Our target was the C-terminal domain of ChsH2 from Alphaproteobacteria, an OB-fold, which is a compact barrel of β-strands. Its sequence was: MHPEQDYLAFLTEGRFMLQRAQGSGTYVFHPRVAAPGTGESDLEWVEASGDGVVYSTTVVRNKPPAEDYNVALIDLAEGVRMMGRVVGMDPAAVAIGMKVKAQVGEIDGKPAVLFTRVGA

The site combined strand residues, among them S56, T57, T58, Y69, L73 and M83, with loops carrying H30, P31, R32 and R61, and a short helical stretch around E4 and Y7. So it offered greasy patches, exposed backbone and charges of both signs. The binder was a 67-residue minibinder with two helices that touched the target, joined by a loop near position 40. It started as: GEEEDEEDMSDEEIREAIKNLEKILQFLQEVLKDVANEKDGPEIYRYYLKEFKKALAEYKKLRRRLN

Predicted structure:
């Protein structure tokens, strides 16, 4: 089995999935064959809640015609941190502590997890 | 020659951006170390290395503006 390929296949289906160690109940991100630290290999795919909070944020500035975009670290409700892009708002207005919700979209024509501000 | 679009940052805004970039760089360093041992994830490593280089370049640019 190839965890990276499985994750991307889920995204192509519109599903945001996380791995979870069955023994400890600890969630894991990025896709892998065994949990870091414990070495648990009994990982299962679980649908993510999509709930997160912005931990850190920056703007990637581009020369026109490329547009600026946001890059953030997101603390997911499941207890893992991932890099994500907050969309649907001014990239410079994204703030630490902001509540966000995941959705599956595309970056450069490839499926990706994107985040939007809750209440927007 | 392209136009620069970061000219309006105050020193306080630059310091905040640096703190955020430091968090992002620390995260990427840890992920790169972790992913380097994954034989089935070379695209993941390449992706995070690219993001690390981008973040490092922005960090260095902002540090120069502060000094």
């Amino acid at each position: 089995m190839h965890p990276e390929q499985d994750y991307l296949a889920f995204l192509t289906e519109g599903r945001f999935m996380l791995q979870r160690a069955q023994g400890s109940g600890t969630y894991v991100f990025h896709p892998r064959v065994a949990a870091p630290g414990t070495g648990e290999s009994d990982l299962e795919w679980v649908e993510a809640s999509g709930d997160g909070v912005v931990y850190s944020t920056t703007v990637v500035r581009n020369k026109p015609p490329a547009e600026d975009y946001n890059v953030a670290l997101i603390d997911l409700a499941e207890g893992v941190r991932m890099m994500g892009r907050v969309v649907g708002m001014d990239p410079a207005a994204v703030a630490i502590g902001m509540k966000v919700k995941a959705q599956v979209g595309e970056i450069d024509g490839k499926p990706a997890v994107l985040f939007t501000r809750v209440g927007a | 020659g392209e136009e620069e679009d970061e000219e309006d940052m105050s020193d306080e805004e630059i310091r905040e951006a640096i703190k955020n970039l430091e968090k992002i760089l620390q995260f990427l360093q840890e992920v790169l170390k972790d992913v380097a041992n994954e034989k089935d994830g070379p695209e993941i490593y390449r992706y995070y290395l690219k993001e690390f280089k981008k973040a490092l370049a922005e960090y260095k640019k902002l540090r120069r503006r502060l000094n």

Every structure here was computed, and every change in binding is a model's prediction, not something anyone observed. Each mutant was compared with the best design so far, which I'll call the template. A mutant became the new template only if it was predicted to bind better.

The first mutant, L28→K with E38→K and E51→D, was a drop: it was predicted to bind the target worse. In the template, the binder's L28 and E51 both rested against the target's M83, and E38 lay along the target's R32. The model gave no reliable structure for the mutant, so there were no new contacts to read. A likely factor is charge, since K38 would put a second positive group beside R32. The template stayed.

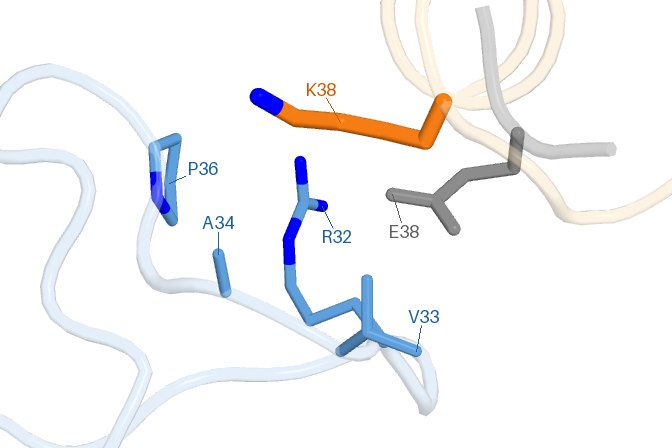
E38→K near the target's R32, with the old side chain in gray, the new one in orange and the target in blue, laid onto the earlier design's pose. In every panel, a dashed line is a polar contact in that particular model; a bond that most other predictions lack is treated as absent in the text.

Next came E2→D, N20→H and D34→P. The complex between the target and this mutant was predicted to bind less tightly than the template. N20, on helix 1, had bonded to S56 through both its backbone and its side chain, and its side chain also reached the backbone of T57. H20 kept only the backbone bond, and leaned on T57 and I96. D34 had paired with R32 and bonded to H30, while P34 touched nothing steadily. Proline has no charge to offer R32, which probably hurt. Position 2 had no steady contact either way. The template was unchanged.

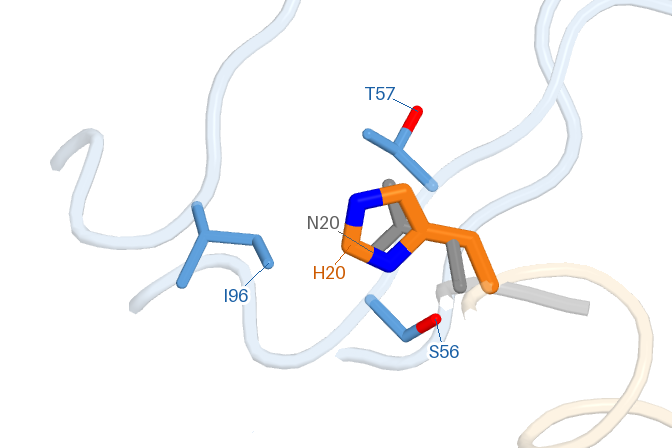
N20→H beside the target's S56, T57 and I96.

Consider L28→R with E43→R, a pair predicted to worsen binding. E43, on helix 2, sat against the target's E4, a residue of the same charge, so an arginine there looks sensible on paper. L28 again faced M83. The model was not sure how this mutant would sit, so the contacts can't explain the result. One inference is that a charged side chain suits greasy M83 less well than leucine does. The template held.

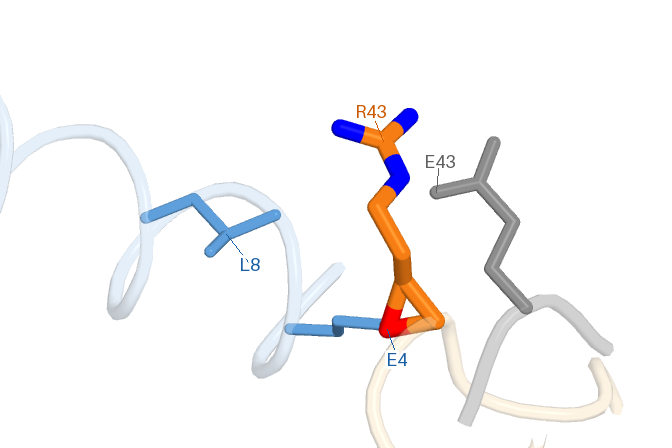
E43→R near the target's E4 and L8.

Under E6→I plus I44→K, interaction with the target was predicted to be strongly favoured. Position 6, in the binder's leading loop, had touched nothing steadily; I6 now lay against R61. On helix 2, I44 had rested on E4 and P31. K44 kept E4, added H30, and its side chain bonded to the backbone of P31. Lysine's positive charge beside the target's E4 is a plausible part of the gain, though the two changes were never separated. Both went into the new template.

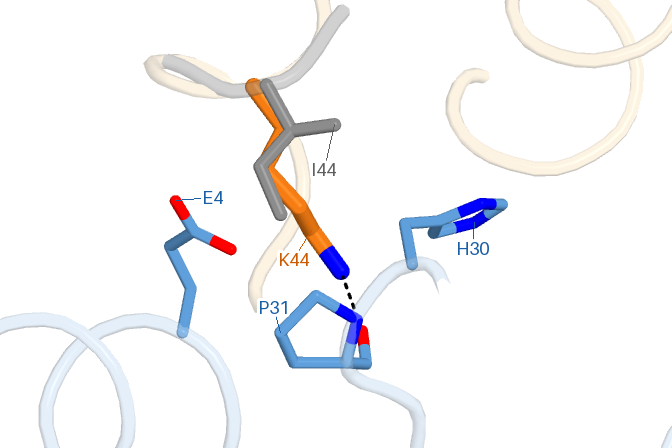
I44→K over the target's E4, H30 and P31.

On that template came E2→D, L21→V and E58→D, and the mutant was a drop, predicted to bind worse. E58, on helix 2, had packed on V60, bonded to the backbone of R61 and paired with its charge. D58 kept only the charge pair, perhaps because aspartate is shorter. V21 still touched T58, as L21 had, with less bulk. E2 had rested on R61 and N62, and D2 made only faint contact there. The template stayed put.

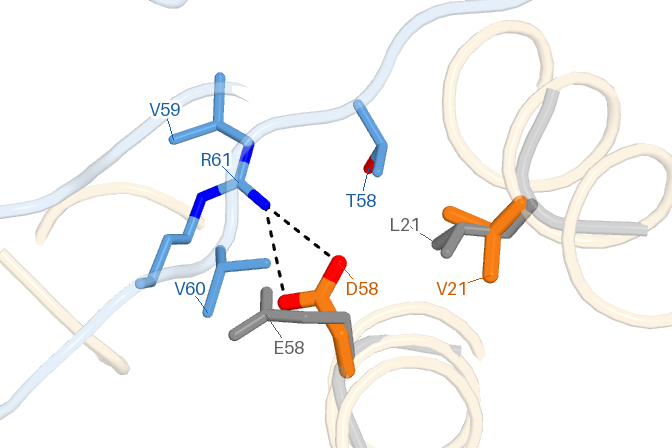
E58→D and L21→V around the target's T58, V59, V60 and R61.

Then E3→S, G41→M and K44→F. The complex between the target and this mutant was predicted to bind more tightly than the template. S3 gained a hydrogen bond to D68. M41, in the loop between the helices, settled on E4, H30 and P31, where glycine had made no steady contact. F44 gave up lysine's bond to the backbone of P31, but spread over E4, Y7, F29, H30 and P31, and its own backbone bonded to E4. A broad aromatic ring probably suits that largely ring-lined patch. All three changes were carried forward together.

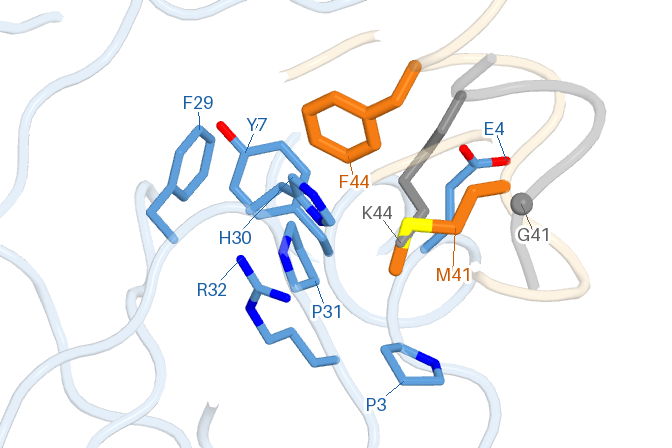
K44→F and G41→M against the target's E4, Y7, F29, H30 and P31.

Consider N20→Q, L28→I and L62→Y, which were predicted to worsen binding by a wide margin. Q20 kept both bonds to S56 but lost the one to the backbone of T57. I28 still touched M83, and position 62 had no steady contact before or after. The whole binder also shifted on the target, and I6 came away from R61. That shift may matter more than any single side chain, and the contacts don't say which change caused it. The template remained.

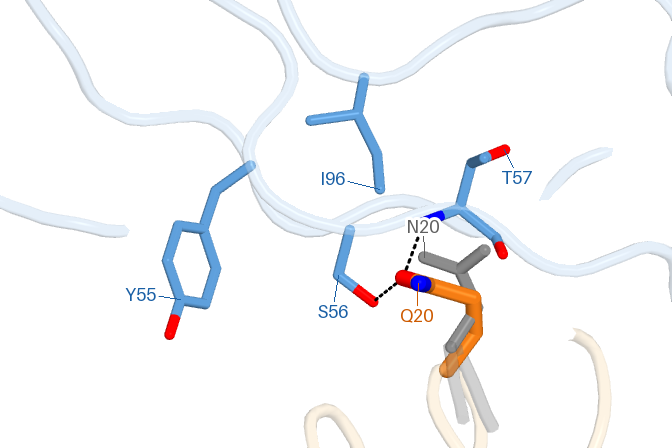
N20→Q near the target's S56, T57 and I96.

Under S3→E, I6→E and E43→A, interaction with the target was predicted to be disfavoured. S3 had bonded to D68 and I6 had lain on R61; neither glutamate kept a steady contact. E43 had by now formed a charge pair with K110, which alanine could not keep, although the backbone bond to E4 survived. At position 3, repulsion between E3 and the target's D68 is a reasonable guess. The template did not move.

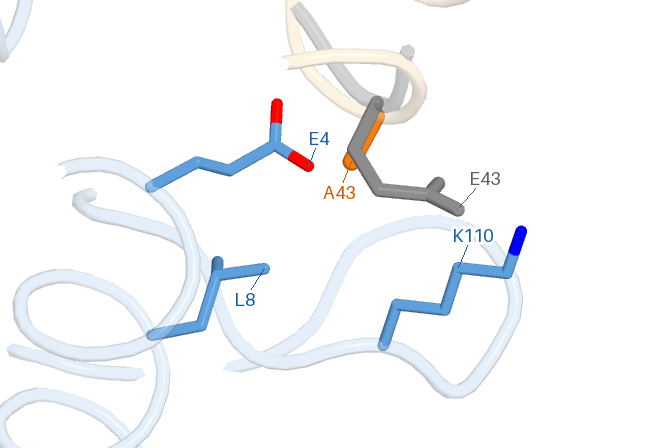
E43→A beside the target's E4, L8 and K110.

The mutant with V31→E, V35→L and E38→Q, all on helix 1, was a keeper, predicted to bind better. E31 bonded to H30, where valine had made no steady contact. L35 stayed on H30 with a larger side chain. Q38 gave up E38's charge pair with R32, but still lay against it and bonded to H30. The uncharged but polar glutamine evidently fitted a spot shared by H30 and R32, at least in this company. These three changes joined the template as a set.

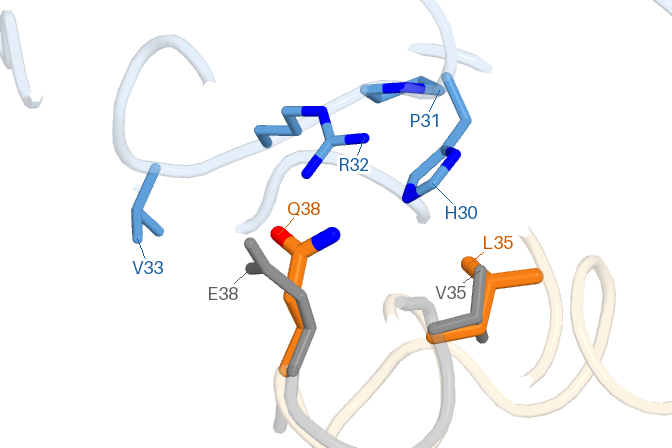
E38→Q and V35→L around the target's H30 and R32.

Next, L21→Y, L35→N and P42→H. The complex between the target and this mutant was predicted to bind far less tightly than the template. Y21 still packed on T58 and even bonded to the backbone of V59. N35 swapped leucine's packing on H30 for a bond to R32. H42 lost the faint touch P42 had made on E4. The binder shifted again, and I24 lost S56 and T57. Tyrosine's extra bulk at position 21 may have helped push it, but that is only an inference. The template stayed.

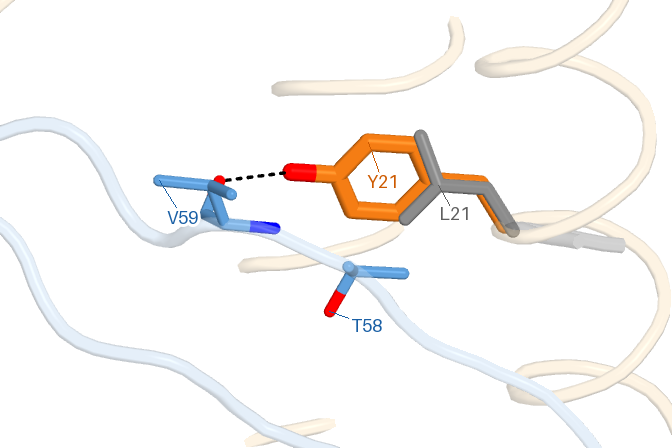
L21→Y against the target's T58 and V59.

Consider P42→E with E43→Q, predicted to leave binding alone. Q43 kept its backbone bond to E4 and its packing on E4 and L8, but lost the charge pair with K110. E42 added a backbone bond to E4, while the binder's D40 lost its bond to H2. The gain may have offset the losses. With nothing won, the template was kept.

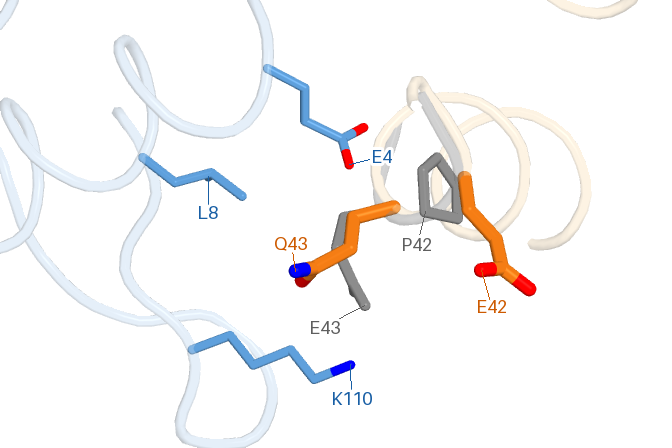
E43→Q and P42→E near the target's E4, L8 and K110.

Under D34→Y, D40→Y and E51→I, interaction with the target was predicted to be strongly disfavoured. E51, on helix 2, had by now bonded to Y69 and paired with R85. I51 packed on Y69, V71 and M83 but lost both polar links, as an uncharged side chain must. Y34 lay on H30 and R32 without D34's charge pair, and Y40 touched H2 without D40's bond. I6 also left R61. The template survived.

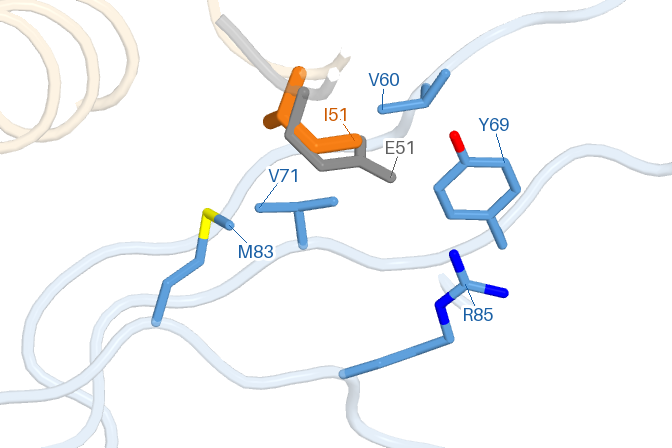
E51→I among the target's Y69, V71, M83 and R85.

The D5→E and D34→Q mutant brought no predicted gain and no loss. Position 5 made no steady contact before or after. Q34 replaced the charge pair with a hydrogen bond to R32 and no longer packed on H30. A polar side chain seems to be enough here, even without the charge. The template was retained.

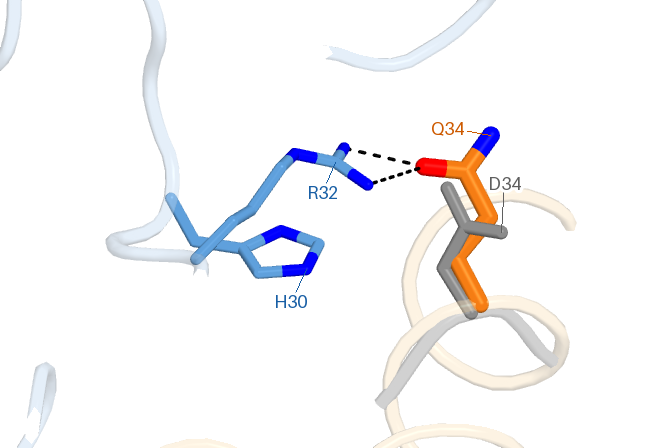
D34→Q facing the target's H30 and R32.

Then K23→F and D34→E. The complex between the target and this mutant was predicted to bind as tightly as the template. K23, on helix 1, had lain on Y55 and S56; F23 kept only Y55. E34 held the charge pair with R32 but not the packing on H30. Keeping the negative charge probably helped position 34 tolerate the swap. The template stood.

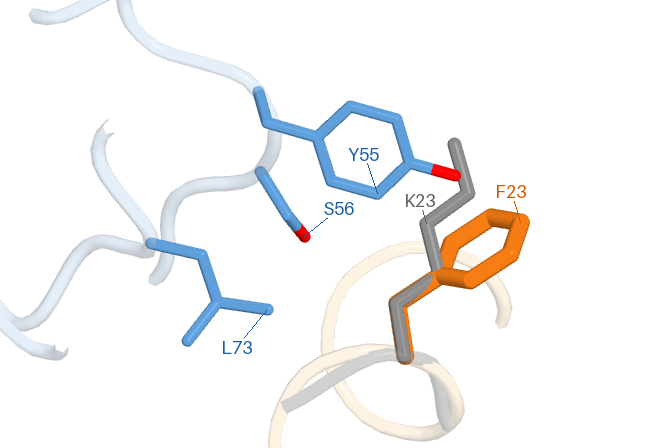
K23→F beside the target's Y55 and S56.

Consider N20→Y, E31→D and E51→D, which were predicted to worsen binding. Y20 kept the backbone bond to S56 but lost the side-chain bonds to S56 and the backbone of T57. D31 barely reached H30, losing E31's bond. D51 kept its links to Y69 and R85, yet no longer packed on Y69. The shorter aspartates may simply have reached less far. The template was untouched.

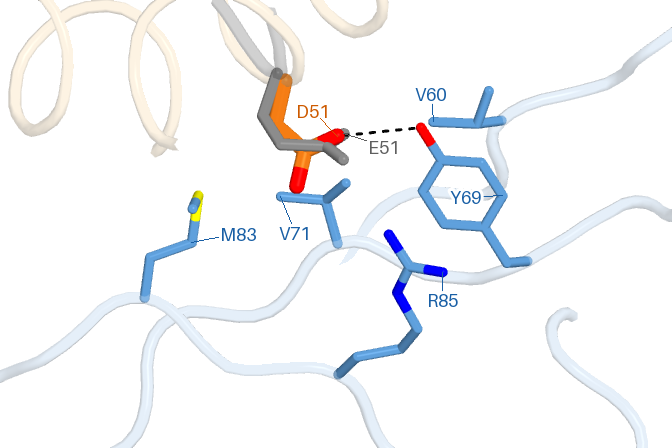
E51→D near the target's Y69, V71, M83 and R85.

Under D5→P, N20→Q and P42→E, interaction with the target was predicted to be unaffected. Q20 again kept both bonds to S56 and lost the one to T57, this time leaning on I96. E42 again made its backbone bond to E4, and D40 again lost H2. Glutamine keeps asparagine's amide, which may be why it was tolerated, so Q20 alone is unlikely to account for the earlier large loss. The template remained.

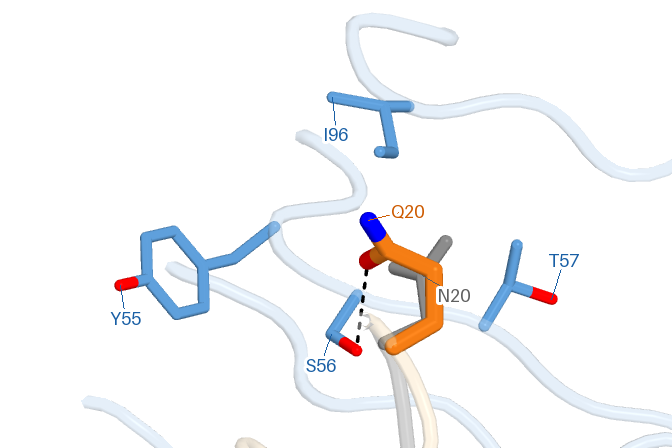
N20→Q over the target's S56, T57 and I96.

With L21→Y, F44→Y and E58→P, the mutant was a drop, predicted to bind far worse. Y44 lost E4, Y7, H30 and P31, keeping F29 and picking up M83. P58 lost every contact E58 had made with V59, V60 and R61, including the charge pair, which proline cannot form. Y21 barely met T58. The binder shifted as well, so the blame can't be divided. The template stayed as it was.

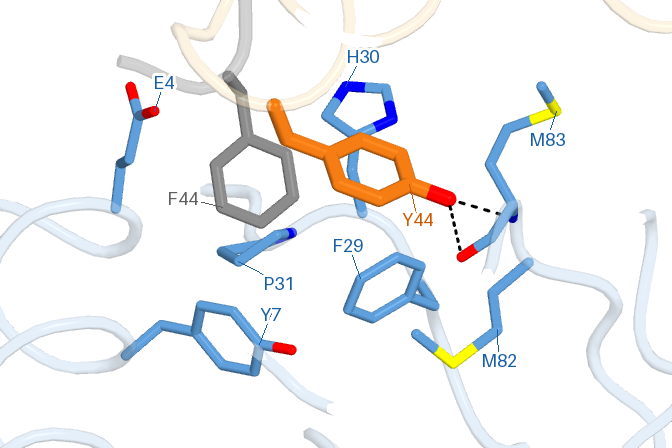
F44→Y around the target's E4, Y7, F29, H30, P31 and M83.

The best design overall was therefore the template that gained E31, L35 and Q38, predicted to bind far better than the start: GESEDIEDMSDEEIREAIKNLEKILQFLQEELKDLANQKDMPEFYRYYLKEFKKALAEYKKLRRRLN

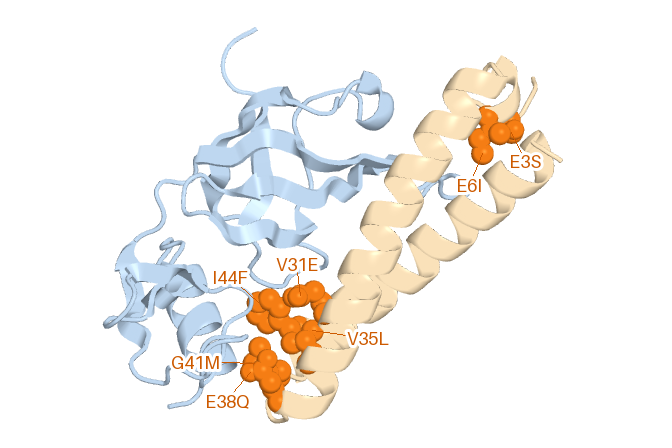
The whole complex, with the target in pale blue, the binder in pale orange and the side chains that differ from the start as orange spheres.

So what does this target want? The predictions favor a greasy stripe on helix 1: leucine at 21 and 28, facing T58 and M83, and at 35, against H30. Position 20 wants a small amide, asparagine first, for S56 and T57; histidine and tyrosine lost there. Around H30 and R32, they favor glutamate at 31, glutamine at 38 and a polar side chain at 34, where aspartate, glutamate and glutamine all served, but proline and tyrosine came with losses. On helix 2, phenylalanine at 44 should cover the patch from E4 to P31, and full-length glutamates at 51 and 58 should reach R85 and R61. Position 43 accepted glutamate or glutamine. In the leading loop, serine at 3 and isoleucine at 6 look better than glutamates.

What the predictions advise against is positive charge at 28, shortened acids at 51 and 58, and bulk at 21. Most of these changes travelled in company, so take each as a lean, not a law.